Designing a minibinder against a Hyphomicrobiaceae nucleotidyltransferase domain

The binder covers a patch made of an exposed, phenylalanine-rich helix, some neighboring strand residues and a second short helical stretch. The target is a nucleotidyltransferase domain-containing protein from Hyphomicrobiaceae, and the binder has 79 residues. Every structure and every change in binding here comes from computation, not experiment.

Target sequence: MQRADVMHLIKKLEPSIRALGASSVYLFGSTARDEASESSDVDILVDRAAPERLGFPEFFELEELLETALGVDIDLVTREALHPVLKAEIEQTAIRVL

Starting binder: SEGLFLDFLDYLEERVEGGSDAMEEVIRQFADAVEKYDYNVDALLDFANAMLREYRNDPDAADVVRLIIKFLKYVKQFQ

Structure prediction before any mutation:
């Protein structure tokens, strides 16, 4: 799936994404580089609107919402969960969608 | 935290309300395992993966196990 198509679909969901407790959404990985294959998961980084927002029920709902809208599997992570080795690279190369 | 696991168990019970006996049995086994392994996420992931193999031929029960695994992975990312 091309990056532009992913960004468009996510932007359409902005009200729903924010209602679930997300403040910003980024693409990273192969989709962000526009190098994704048909079998690639879409890597999505999400920030919480506040530390207590986007608990596990909202996180699961957000994951399902995004998978349904994109029609592909996604890898949804929060900034706090980024592996320390990869964090700087991801933060420098991630593409902001919301 | 123990509160987060109790909240998840309540979430599971609501999610499977009116479901099959196998679905309820998965929840009971998980609740027992949480106590047995003293909330240890890695041990619980091993237990949940074993449950997934046990229920591989029961799609509804296997879906409950997959939700348990999803929750455990969610919790693990904060350790």
């Amino acid at each position: 799936m091309q990056r532009a198509d992913v960004m468009h679909l996510i932007k359409k969901l902005e009200p729903s994404i924010r209602a679930l407790g997300a403040s910003s959404v980024y693409l990273f990985g192969s989709t962000a580089r526009d190098e994704a294959s048909e079998s690639s998961d879409v890597d999505i980084l999400v920030d919480r609107a506040a530390p207590e927002r986007l608990g596990f029920p909202e996180f699961f709902e957000l994951e399902e919402l995004l998978e349904t809208a994109l029609g592909v599997d996604i890898d949804l992570v929060t900034r706090e969960a980024l592996h320390p080795v990869l964090k700087a690279e991801i933060e420098q190369t991630a593409i902001r969608v919301l | 935290s123990e509160g987060l696991f109790l909240d998840f168990l309540d979430y599971l019970e609501e999610r499977v309300e009116g479901g099959s006996d196998a679905m309820e049995e998965v929840i009971r086994q998980f609740a027992d395992a949480v106590e047995k392994y003293d909330y240890n996420v890695d041990a619980l992931l091993d237990f949940a993966n074993a449950m997934l193999r046990e229920y591989r031929n029961d799609p509804d029960a296997a879906d409950v196990v997959r939700l348990i695994i999803k929750f455990l992975k969610y919790v693990k990312q904060f350790q």

At the start, L4, D7, F8 and Y11 in the binder's first helix gather around target F56, with Y11 also reaching F60. The binder's fourth helix lays L67, K70, F71 and Y74 across the same area, and K70 forms a salt bridge with target E63. Near the binder's C terminus, Q77 rests on target A81, and F78 on target R48 and E80. Each mutant is made from, and compared with, the best design so far, which I call the template. Replacements are always in the binder.

The first mutant has Y to W at position 74, and its predicted interface is about as stable as before. The tyrosine sits against target G55, F56 and F59 and hydrogen bonds to the F56 backbone. Tryptophan loses that bond but extends to F60, so the two effects may cancel. The template stays as it is.

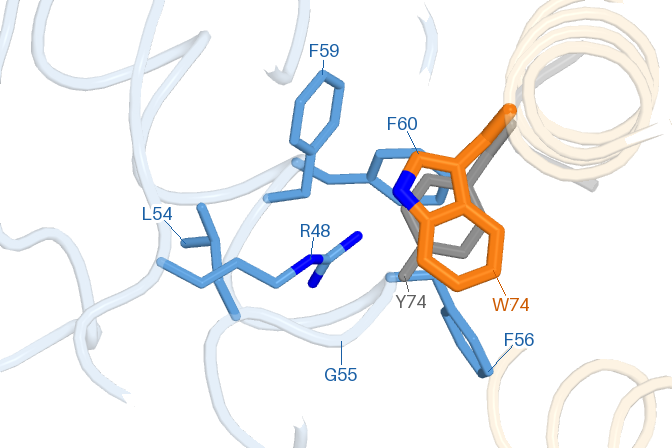
Y to W at position 74 near target G55, F56, F59 and F60, with the old side chain gray, the new one orange and the target blue. In every panel, a dashed line is a polar contact in that particular model; the description keeps to bonds found in a majority of the models.

Combining I to L at position 69, Y to W at 74 and Q to R at 77 likely makes a tighter binder. W74 again reaches target F60, R77 trades the glutamine's contact with target A81 for a salt bridge to D75, and binder F78 picks up target F59. Neither residue at 69 touches the target steadily. Since W74 alone is neutral, the new charge pair is a reasonable explanation, though it is not tested separately. All three replacements enter the template.

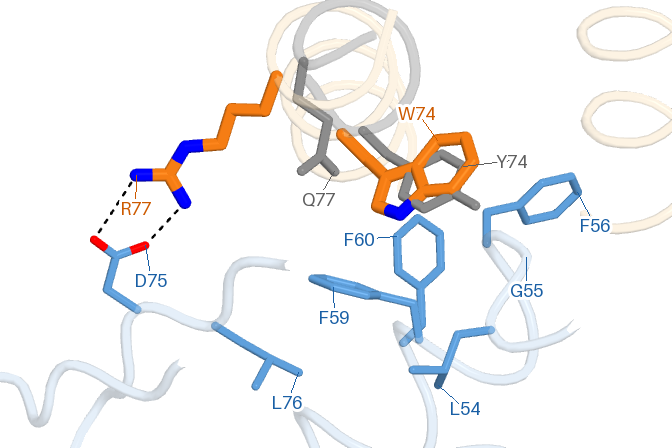
Y to W at 74 and Q to R at 77, with target F56, F59, F60 and D75.

Against that template, K to H at position 70 with F to W at 71 is predicted to be much weaker. No reliable bound arrangement emerges, so only the old contacts offer clues. Histidine is short and mostly uncharged, a poor substitute in the lysine's salt bridge to target E63, while tryptophan may crowd target F56 and F60 where the phenylalanine fits.

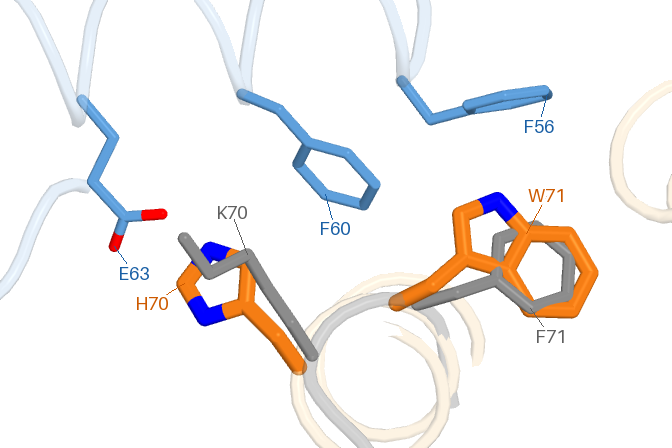
K to H at 70 and F to W at 71, overlaid on the template's pose beside target F56, F60 and E63.

If you change Y to R at position 11, predicted binding drops sharply and the binder has no well-defined placement. In the template, this tyrosine lies against target F56, P57 and F60. A flexible, charged side chain probably cannot stand in for a flat ring on such a nonpolar surface.

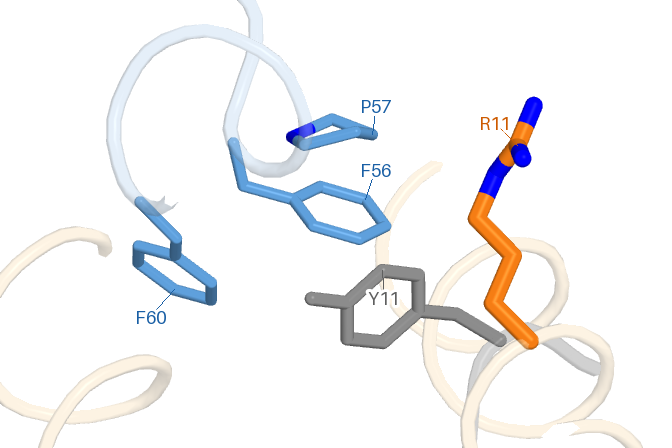
Y to R at 11, overlaid on the template's pose beside target F56, P57 and F60.

After W to F at position 74, the binder likely binds far more loosely, with no dependable model of the complex. Tryptophan spans target G55, F56, F59 and F60. Size alone is an incomplete explanation, because tyrosine does about as well in the starting design. Phenylalanine may fall short by offering neither tryptophan's area nor tyrosine's hydrogen bond.

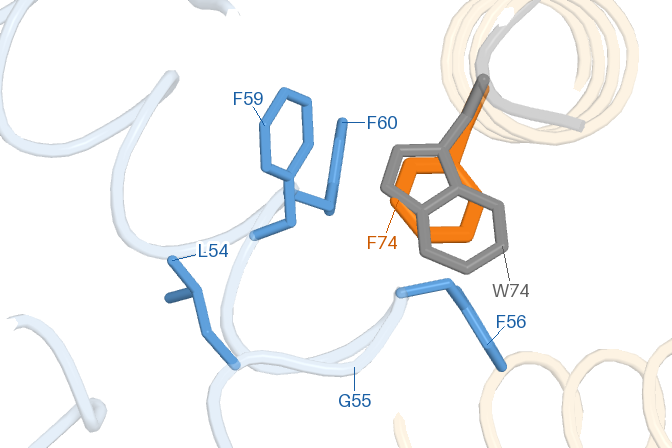
W to F at 74, with target G55, F56, F59 and F60.

With Y to H at position 11, W to I at 74 and F to M at 78, the modelled interface is much less stable and its geometry is uncertain. Binder Y11 and W74 both cover target F56 and F60, while F78 now lies on target F59, V77, T78 and A81. Shrinking the first two may uncover too much of the helix, but the three effects cannot be separated.

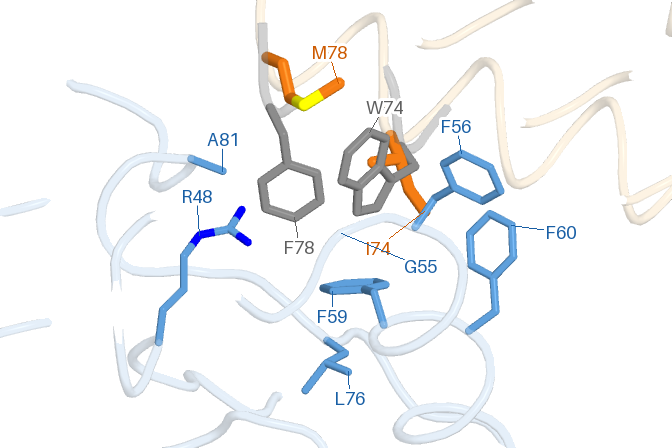
W to I at 74 and F to M at 78, overlaid on the template's pose near target F56, F59, F60 and A81.

Changing L to M at position 67, F to Q at 71 and R to S at 77 likely gives a far looser binder, one the modelling cannot place reliably. Methionine is a mild substitute for the leucine on target F60. The other two look more disruptive: glutamine brings a polar amide to target F56 and F60, and serine cannot form a salt bridge with D75.

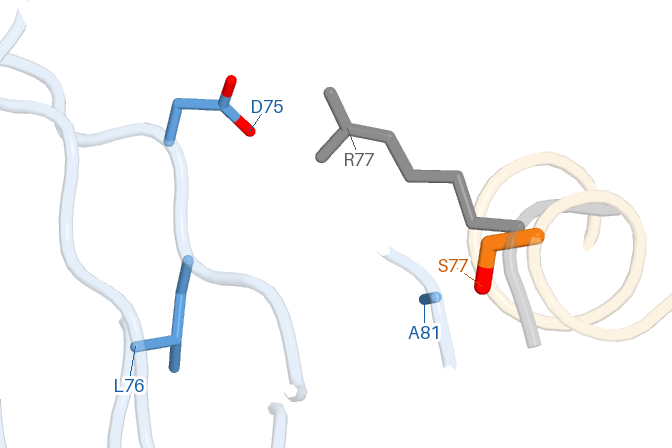
R to S at 77, overlaid on the template's pose near target D75, L76 and A81.

The mutant with D to E at position 7, Y to W at 11 and L to D at 67 comes out much weaker in the prediction, without a trustworthy bound structure. All three original residues touch target F56 or F60. I suspect the aspartate, which puts a negative charge where leucine meets F60, although extra bulk at 7 or 11 could also matter.

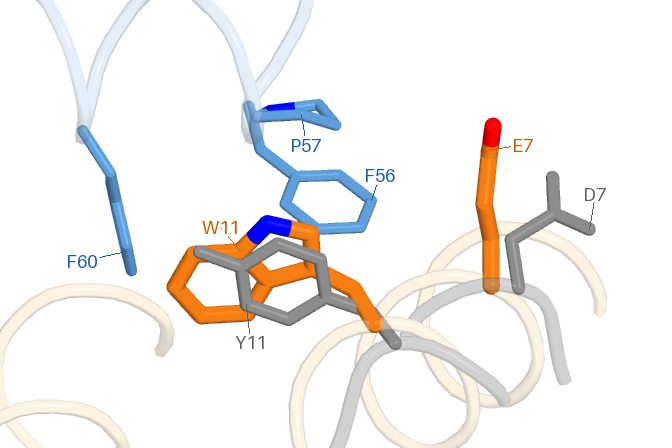
Y to W at 11 and D to E at 7, with target F56, P57 and F60.

Make F to L at position 71 and R to K at 77, and expected binding falls steeply, leaving no clear docking arrangement. Both replacements look conservative. However, leucine offers target F56 and F60 no aromatic face, and lysine lacks the reach and forked hydrogen bonding that arginine can offer target D75.

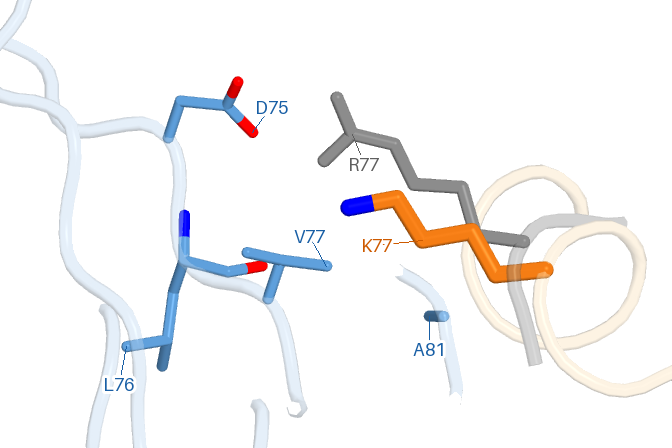
R to K at 77, overlaid on the template's pose near target D75 and V77.

After F to M at position 71, again with R to K at 77, the binder likely binds much more loosely and its position is again unresolved. Methionine's flexibility does not restore what the template has at target F56, F60 and D75. Because this mutant and the previous one share K77, the cause could be the lysine, the missing ring or both.

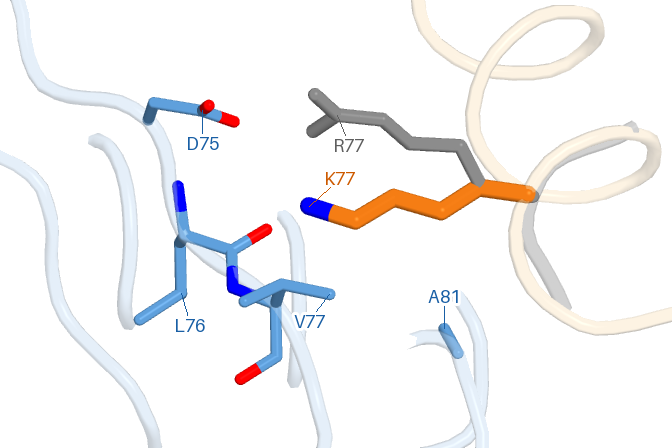
R to K at 77 in this mutant, overlaid on the template's pose beside target D75 and L76.

The interface after F to G at position 78 is predicted to be much more stable. The phenylalanine, in the binder's terminal loop, touches target F59, V77, T78 and A81, whereas glycine only grazes E80 and A81. Losing those contacts does not itself explain a gain. Possibly the smaller, more flexible residue lets the tail settle against the target more comfortably. G78 joins the template.

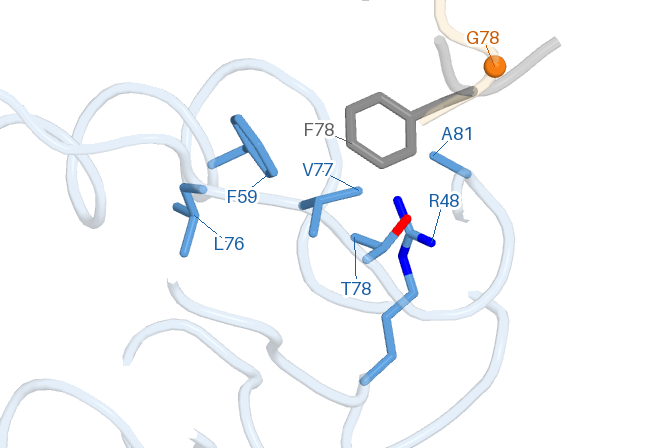
F to G at 78, with target F59, V77, T78 and A81.

Changing L to F at position 4, F to H at 8 and Y to F at 11 likely makes a much looser binder. H8 still touches target F56, and F11 keeps F56 and P57, but binder F4 and D7 lose hold of F56 and W74 loses F60. Meanwhile, binder R15 gains target F60, and L67 and K70 gain F56. This suggests the helices shift into a poorer fit.

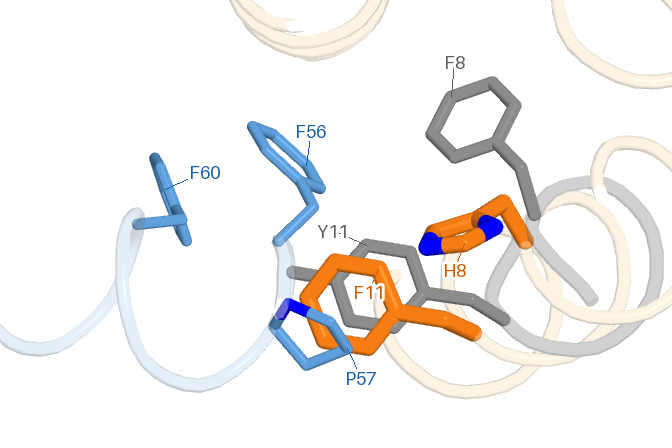
Y to F at 11 and F to H at 8, with target F56, P57 and F60.

K to L at position 70 with R to W at 77 is computed to be far weaker than the template, with no convincing complex. The lysine pairs with target E63 and leans on F60, and the arginine pairs with target D75 and leans on V77. Hydrophobic replacements could supply packing, but neither can keep its salt bridge.

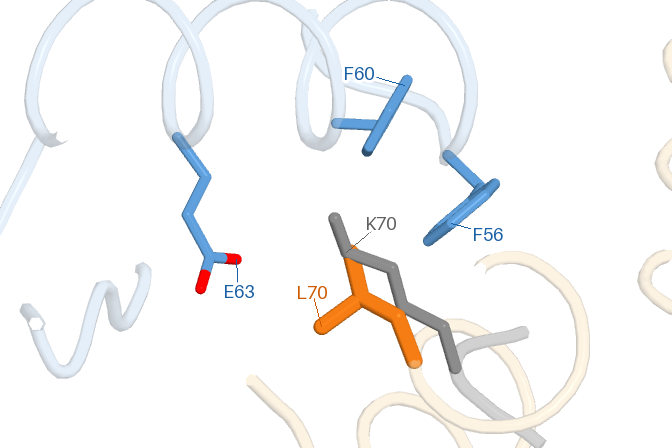
K to L at 70, with target F56, F60 and E63.

If you make R to K at position 15 and M to Q at 23, predicted binding goes up. These sit in the binder's first and second helices, and neither has a lasting target contact before or after, so the contacts do not explain the result. An effect on the binder's own fold is possible. Both are carried forward.

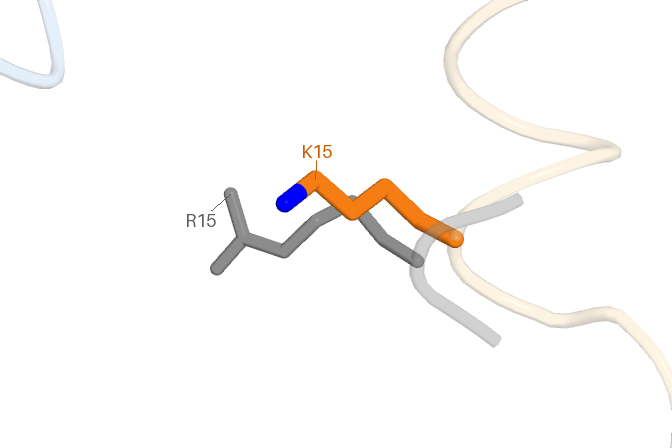
R to K at 15, with no target residue near enough to show.

After W to R at position 74, the binder likely binds far more loosely and cannot be positioned with confidence. Arginine is large and can stack on aromatic rings, but here it probably forces a charge into the nonpolar space that tryptophan fills against target G55, F56, F59 and F60.

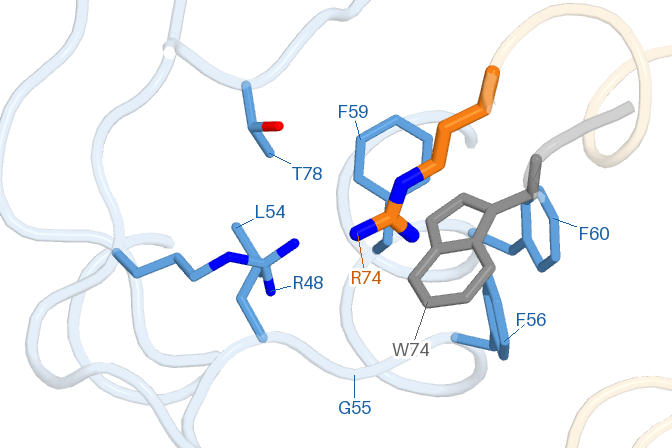
W to R at 74, with target G55, F56, F59 and F60.

With L to H at position 4, F to M at 71 and R to L at 77, the predicted interface is much less stable. Each position gives something up. H4 no longer holds target F56, M71 keeps F56 but loses F60, and L77 merely brushes target A81 instead of engaging D75 and V77. Any of these losses could contribute.

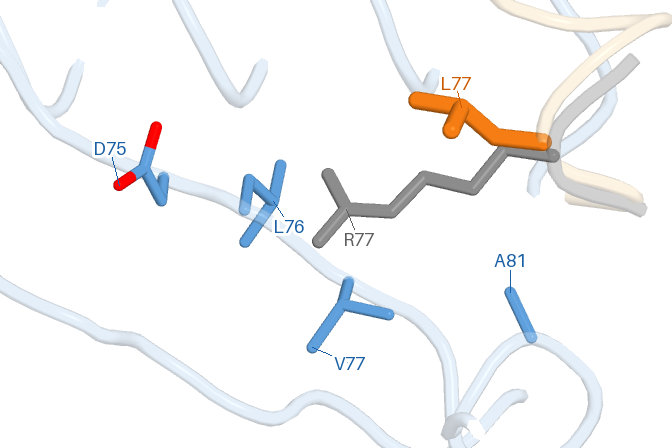
R to L at 77, with target D75, V77 and A81.

K to Y at position 70 likely makes a far looser binder, and no reliable binding geometry is found. This time the lysine is replaced alone. A ring might seem suited to target F60, but lysine both lays its carbon chain on that residue and offers a charge to E63. Tyrosine, like leucine and largely histidine, lacks the charge, which suggests that the salt bridge matters.

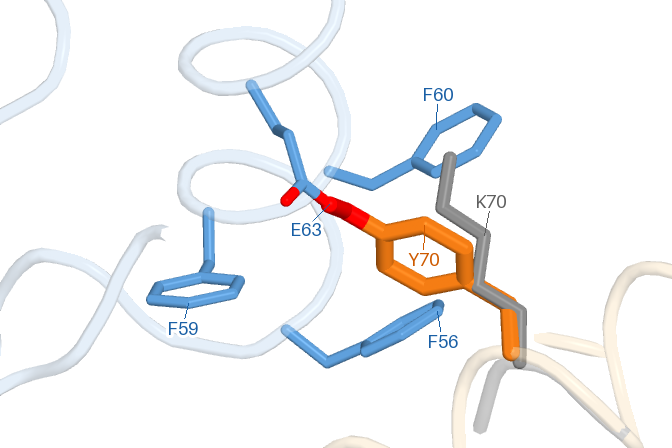
K to Y at 70, with target F56, F60 and E63.

F to L at position 71, R to Y at 77 and G to D at 78 together give much weaker predicted binding. L71 still touches target F56 and F60, and D78, like the glycine, hardly meets the target. Y77 gives up target D75 and V77 for a glancing contact with A81, and binder Q79 loses a hydrogen bond to the backbone of target L76. The visible losses thus cluster at the binder's C terminus.

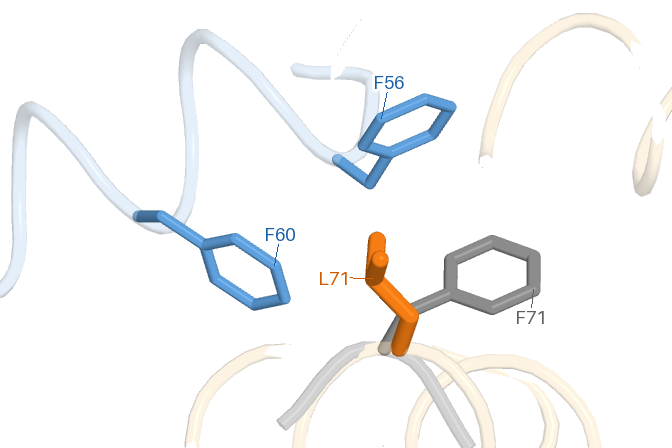
F to L at 71, with target F56 and F60.

If you combine F to R at position 71 with Q to V at 79, expected binding goes down sharply and the bound arrangement becomes uncertain. Arginine brings a charge to target F56 and F60. The template's Q79 rests on target F59, V77 and A81 and hydrogen bonds with R48, L76 and T78, and valine has no polar side chain for such bonding. Either replacement could be responsible.

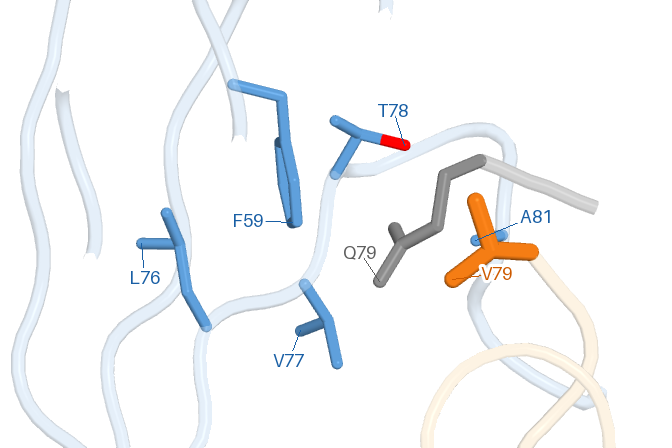
Q to V at 79, with target F59, L76, V77, T78 and A81.

The best design overall is therefore the template carrying K15, Q23, L69, W74, R77 and G78. It is predicted to bind much better than the start, with a confidently modelled interface.

Final binder: SEGLFLDFLDYLEEKVEGGSDAQEEVIRQFADAVEKYDYNVDALLDFANAMLREYRNDPDAADVVRLILKFLKWVKRGQ

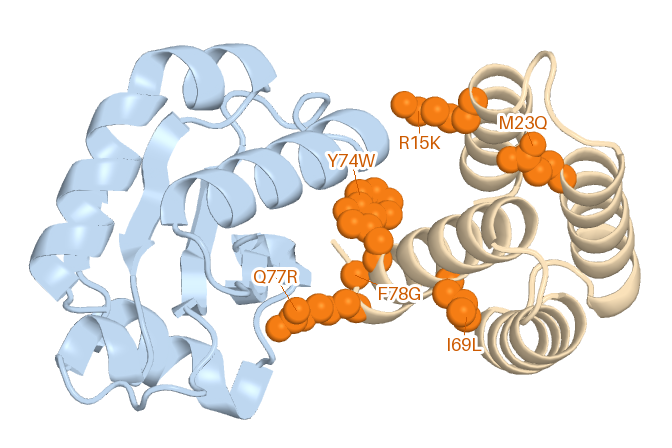
The final complex, with the target pale blue, the binder pale orange and side chains that differ from the start as orange spheres.

The predictions favor a binder that covers target F56, F59 and F60 with nonpolar side chains and has positive charges opposite target E63 and D75. On the binder, that means Y11, F71 and W74 (tyrosine does about as well at 74 in the starting design), supported by L4, D7, F8 and L67, with K70 and R77 making the salt bridges. In the tail, they favor glycine over phenylalanine at 78, and retain Q79 to hydrogen bond along the target strand. Single replacements argue against arginine at 11 or 74, phenylalanine at 74 and tyrosine at 70. Combined replacements argue, less directly, against giving up the ring at 71, the arginine at 77 or the glutamine at 79.